Engineer: The target is an SRPBCC domain-containing protein from Pseudomonadota.

Target sequence: MVATTSAAVQRNERTVVITRVFDAPRELVWKAWTDPRHVAQWWGPQGFTNPVCEMDVRPGGALRIVMRAPDGAEHPMRGVFREILEPERLVFIAVAEDENGSPLLEALTTVTFAEQGGKTKLNVHARAVGLAVVAERMLEGMQAGWTQSLERLEAHMAGA

Starting minibinder: SQEKFNELMEKASEIIDKIMKPIYEEYVKSGSEESEATYNNKFVMLMFLYISLYRILKKIYLGQ

Analyst: All structures and binding effects here are computed, not measured.

Engineer: The first candidate changes binder Met20 to Trp, Phe48 to Arg and Tyr54 to Trp. Met20 has no steady contact, Tyr54 touches target Val134, and Phe48 sits against the target's Pro45, Phe48, Met67 and His75. True or false: predicted binding strengthens.

Analyst: False; predicted binding gets much weaker, with no reliable placement on the target. Arginine may suit that largely nonpolar patch poorly, but the tryptophans could also be responsible.

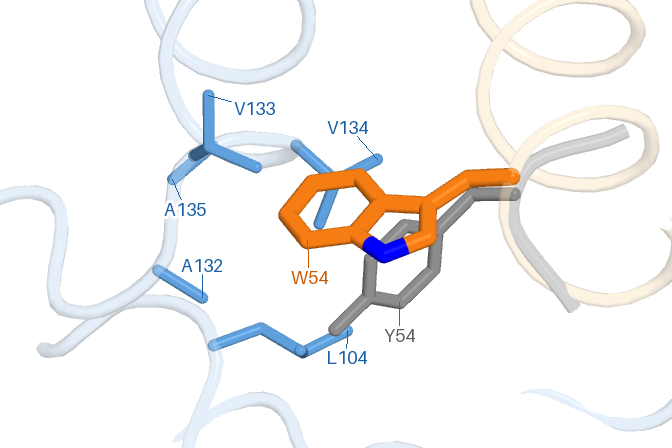
Tyr54 to Trp, overlaid on the earlier pose near target Leu104 and Val134, with the old side chain gray, the new orange and target residues blue. Dashes in these pictures mark polar contacts in a single prediction; only those that persist from model to model count as bonds in the text.

Engineer: Would changing binder Lys21 to Ile, at a first-helix position without steady target contact, make predicted binding weaker or stronger?

Analyst: Stronger, the predictions say, so this becomes the baseline. Isoleucine makes no lasting contact either, leaving the gain unexplained by the interface.

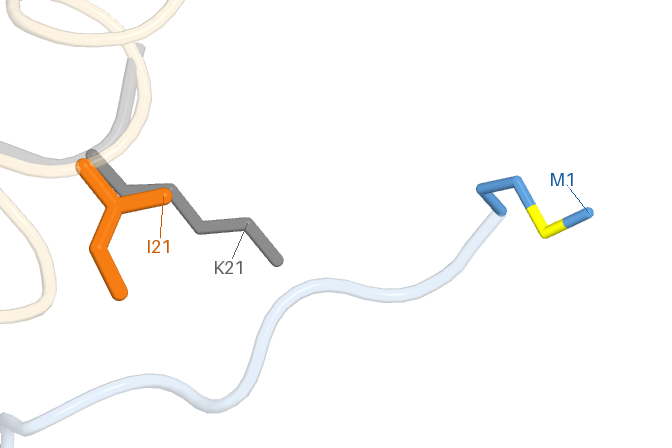
Lys21 to Ile, shown with target Met1.

Engineer: In the binder's second helix, take Asn40 to Ala, Asn41 to Gln and Phe43 to Leu. The originals respectively touch target Ala144, hydrogen-bond to Gln148, and cover Glu140 and Gly141. Does this candidate retain less predicted affinity?

Analyst: Yes, less is predicted. Ala40 and Gln41 only graze the target, and Leu43 keeps just Gly141. Thinner packing and the missing hydrogen bond could both contribute.

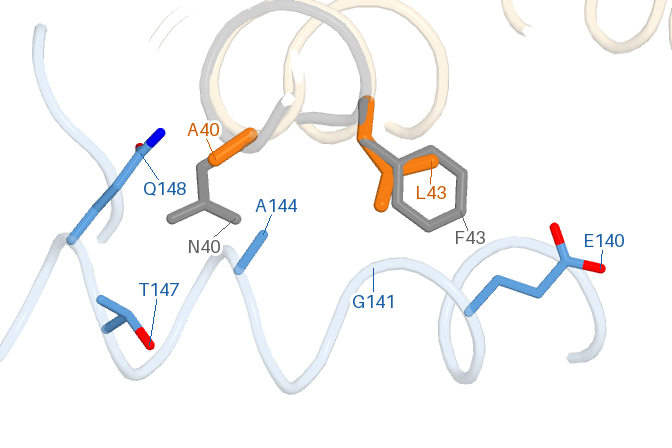
Phe43 to Leu and Asn40 to Ala, beside target Glu140, Gly141, Ala144 and Gln148.

Engineer: Binder Lys59, late in the second helix, has no steady target contact. True or false: Lys59 to Gly strengthens modelled binding.

Analyst: False; modelled binding gets much weaker. Glycine adds no contact and may destabilize the helix, while removing a positive charge near target Glu99.

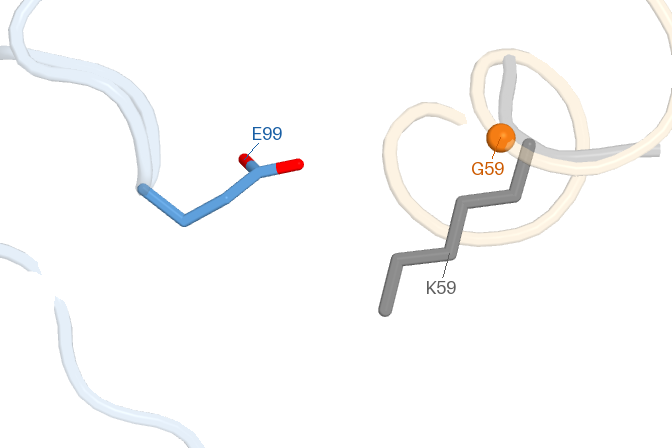
Lys59 to Gly, near target Glu99.

Engineer: Binder Ile51 rests against target Met138. With Ile51 to Gln, would predicted binding be weaker or stronger than the baseline's?

Analyst: Far weaker, by prediction. Glutamine still touches Met138 and even hydrogen-bonds to target His75, but that probably cannot repay burying a polar group in a greasy spot.

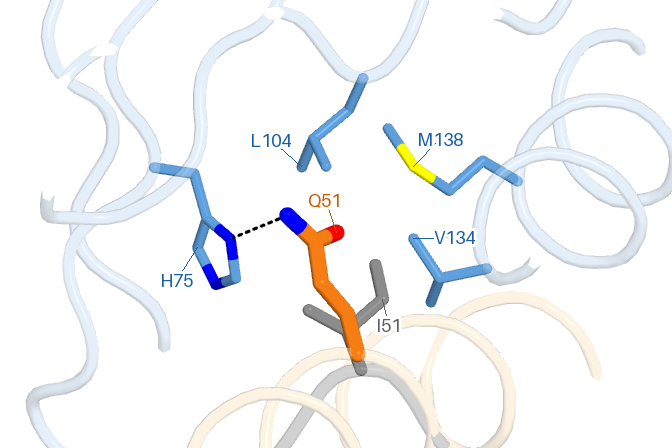
Ile51 to Gln, beside target His75 and Met138.

Engineer: Consider Asp17 to Glu, Ile51 to Leu and Arg55 to Tyr. Asp17 forms a salt bridge with target Arg137, and Ile51 touches Met138. Arg55 hydrogen-bonds to target His75 and the Glu74 backbone, and pairs with Glu99. Is less computed affinity retained?

Analyst: Yes, much less is expected, and no dependable pose emerges. Tyrosine cannot reproduce arginine's charged network, though even the conservative substitutions might disturb the fit.

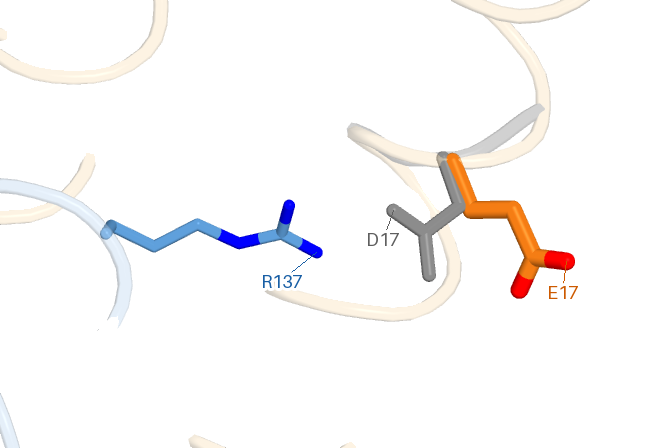
Asp17 to Glu, overlaid on the earlier pose beside target Arg137.

Engineer: Binder Ile16 leans on target Arg137, and Val44 on Pro45 and Ala144. True or false: Ile16 to Val with Val44 to Thr is expected to strengthen binding.

Analyst: False; predicted binding falls sharply. Both keep their partners and Thr44 adds a hydrogen bond to target Gln148, while binder Lys58 loses its salt bridge to Glu99. A hydroxyl in a nonpolar site may be costly, but neither substitution is isolated.

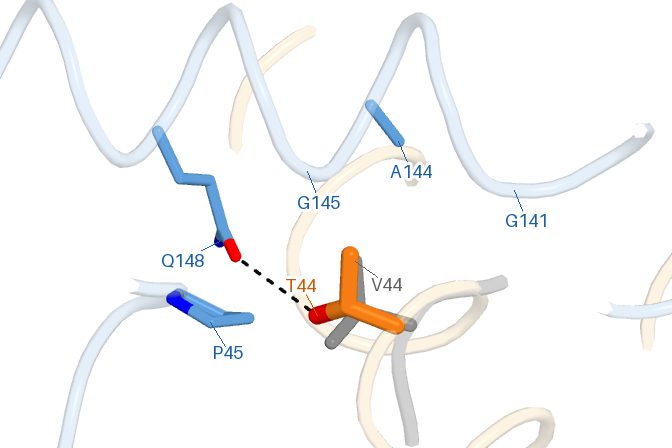
Val44 to Thr, among target Pro45, Ala144 and Gln148.

Engineer: Would Ile51 to Arg with Tyr54 to Phe make modelled binding weaker or stronger? Ile51 meets target Met138, and Tyr54 lies against Leu104 and Val134.

Analyst: Much weaker, most likely, with no convincing predicted pose. Given the glutamine result, I suspect the charge at position 51, although this pair cannot establish that.

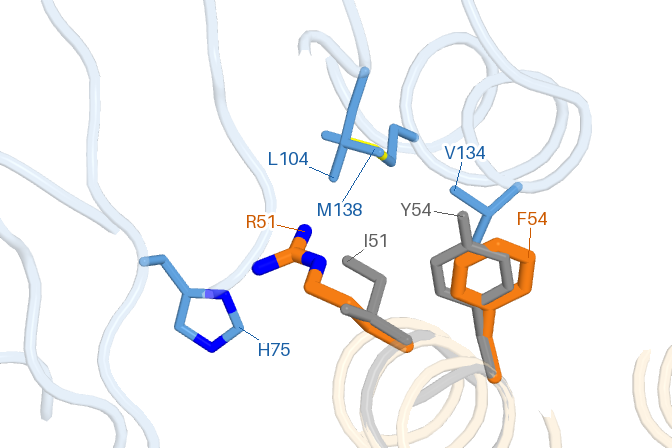
Ile51 to Arg and Tyr54 to Phe, overlaid on the earlier pose near target Leu104, Val134 and Met138.

Engineer: Take Ala12 to Leu and Tyr50 to Glu. Ala12 has no steady contact, while Tyr50 touches target Val134 and Arg137. Does this candidate retain less predicted affinity?

Analyst: No, it is predicted to hold more, and both substitutions enter the baseline. Glu50 forms a salt bridge with Arg137, and binder Tyr54 now reaches target Val133. Charge pairing is a plausible cause, though Leu12, still off the interface, might help by supporting the fold.

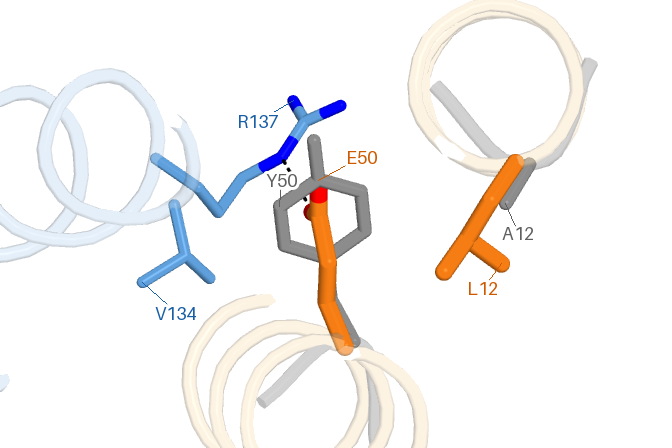
Tyr50 to Glu and Ala12 to Leu, with target Val134 and Arg137.

Engineer: Binder Asn41 hydrogen-bonds to target Gln148. True or false: Asn41 to Gln alone strengthens computed binding.

Analyst: False; computed binding weakens. The hydrogen bond disappears, probably because the longer side chain misplaces its amide.

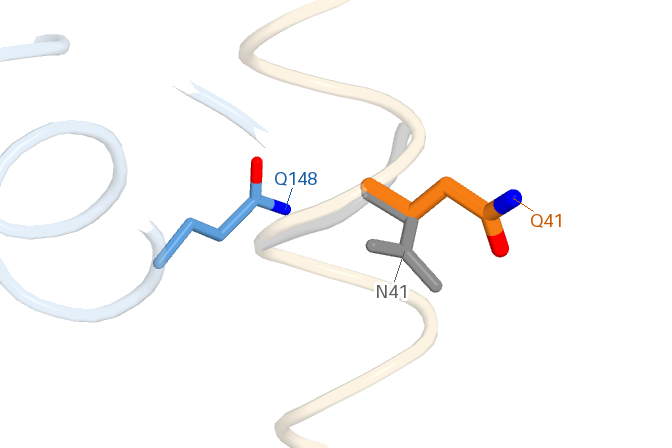
Asn41 to Gln, beside target Gln148.

Engineer: And would Asn41 to Trp, replacing that same partner of Gln148, leave predicted binding weaker or stronger?

Analyst: Far weaker in the predictions. The ring only brushes target Gln46 and Gln148. Binder Asn40 picks up a backbone hydrogen bond with Gln148, yet asparagine's short polar reach at position 41 seems hard to replace.

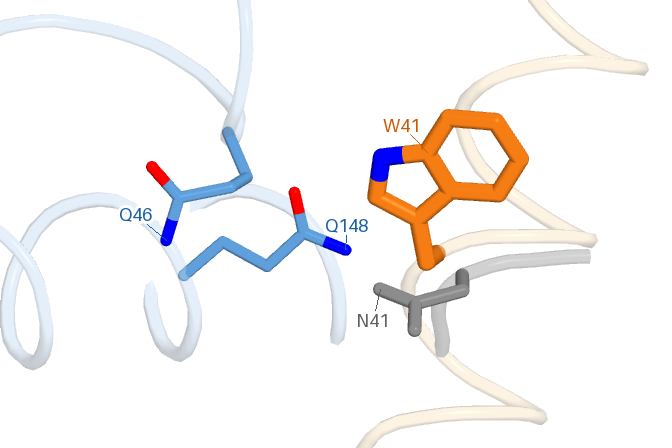
Asn41 to Trp, near target Gln46 and Gln148.

Engineer: Consider Ile16 to Leu, Phe43 to Gln and Ser52 to Lys. Ile16 touches target Arg137, Phe43 covers Arg137, Glu140 and Gly141, and Ser52 skims Asp71 and Ala73. Is less modelled affinity retained?

Analyst: No, predicted affinity rises, making this the baseline. Lys52 gains a salt bridge to target Asp71, while Leu16 and Gln43 make only slight contact. The new charge pair may outweigh the lost packing, but the credit cannot be divided.

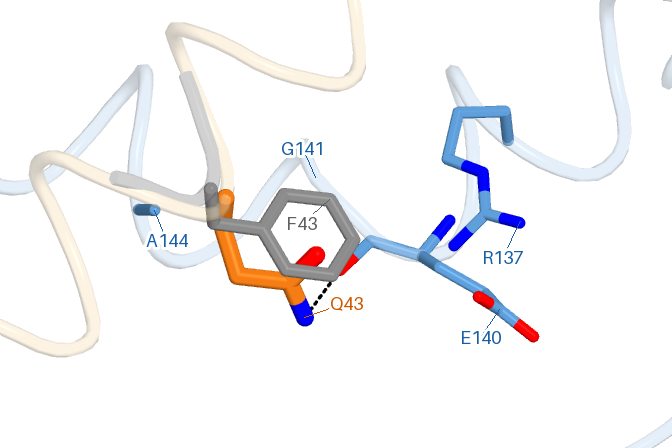
Phe43 to Gln, near target Arg137, Glu140, Gly141 and Ala144.

Engineer: Binder Phe48 still nestles against the target's Pro45, Phe48, Met67 and His75. True or false: Phe48 to His is predicted to strengthen binding.

Analyst: False; predicted binding is essentially unchanged, so phenylalanine stays. Histidine touches target Ala69 and hydrogen-bonds to Asp71 and His75, perhaps offsetting the lost nonpolar packing and binder Arg55's lost bond to His75.

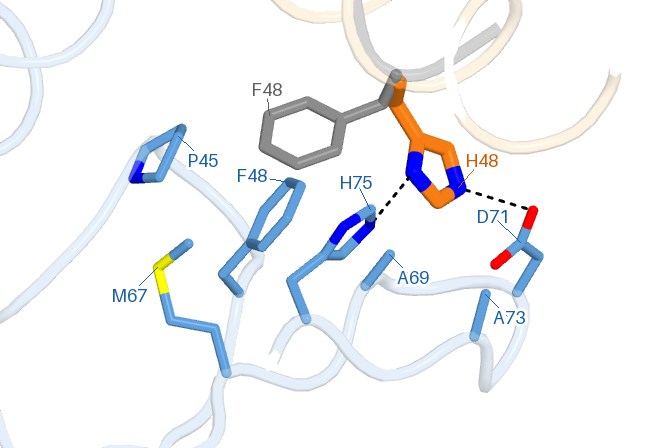
Phe48 to His, among the target's Pro45, Phe48, Met67, Asp71 and His75.

Engineer: Would computed binding be weaker or stronger with Phe5 to His, Met47 to Glu and Tyr54 to Ala together? Phe5 touches target Val133, Met47 meets Met138 and Gly141, and Tyr54 spans Leu104, Val133 and Val134.

Analyst: Much weaker, most likely; the prediction finds no trustworthy pose. Each substitution removes nonpolar surface from the interface, so any or all could be responsible.

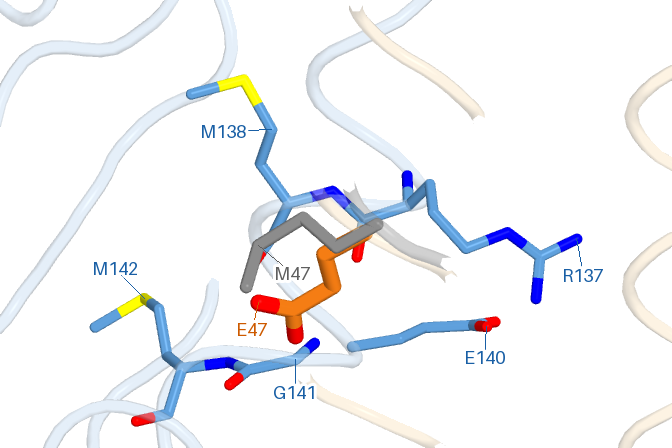
Met47 to Glu, overlaid on the earlier pose near target Met138 and Gly141.

Engineer: Does Tyr54 to Phe alone, at that contact with target Leu104, Val133 and Val134, retain less predicted affinity?

Analyst: No, about the same is predicted, and tyrosine stays. Phenylalanine keeps those contacts, suggesting the hydroxyl is dispensable. That also points toward Arg51 as the problem in the earlier pair, though the baseline has since changed.

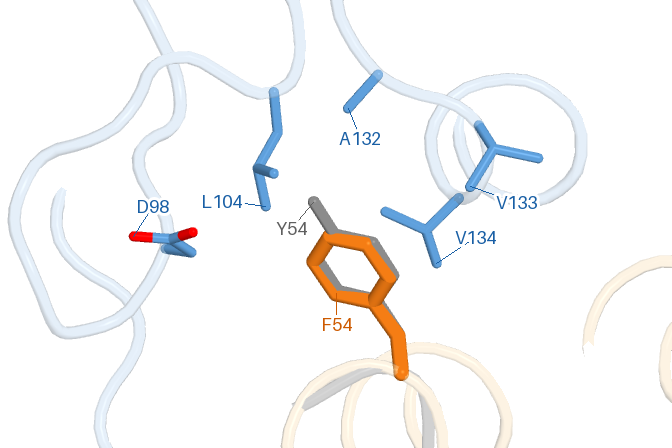
Tyr54 to Phe, against target Leu104, Val133 and Val134.

Engineer: Binder Leu16 only grazes target Arg137. True or false: Leu16 to Phe is expected to strengthen binding.

Analyst: False; modelled binding is essentially unchanged, and leucine stays. The ring also just brushes Arg137, so extra bulk apparently adds little here.

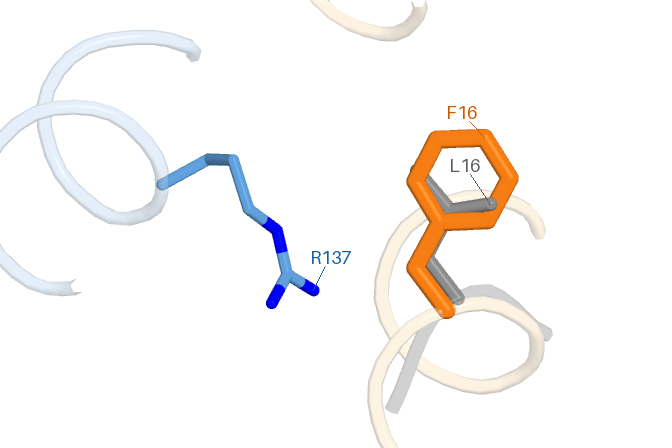
Leu16 to Phe, near target Arg137.

Engineer: Which design is best overall?

Analyst: The current baseline, carrying Ala12 to Leu, Ile16 to Leu, Lys21 to Ile, Phe43 to Gln, Tyr50 to Glu and Ser52 to Lys. It is predicted to bind far better than the start, with a confidently modelled interface.

Final sequence: SQEKFNELMEKLSEILDKIMIPIYEEYVKSGSEESEATYNNKQVMLMFLEIKLYRILKKIYLGQ

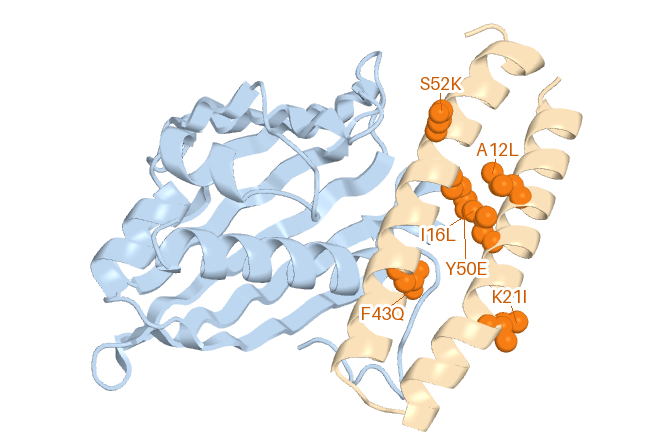
The final complex, with the target pale blue, the binder pale orange and side chains differing from the start as orange spheres.

Engineer: What does this target want from a binder?

Analyst: The predictions favor a nonpolar core along the binder's second helix: Val44 against target Pro45 and Ala144, Met47 and Ile51 against Met138, and an aromatic ring at 54 over Leu104, Val133 and Val134. Binder position 48 accepts phenylalanine or histidine beside target His75. From the first helix, Phe5 and Met9 also cover target Val133.

Around that core, they favor matched polar partners. Binder Asp17 and Glu50 pair with target Arg137, to which Ser13 also hydrogen-bonds. Binder Lys52, Lys58 and Lys59 meet target Asp71, Asp98 and Glu99 respectively, Arg55 bonds to Glu74 and His75, and Asn41 reaches Gln148. Many of these roles rest on modelled contacts or grouped substitutions alone.

The predictions argue against polar side chains at binder position 51, larger ones at 41 and glycine at 59, and more tentatively against making 44 or 47 polar. An added hydrogen bond does not by itself improve predicted binding.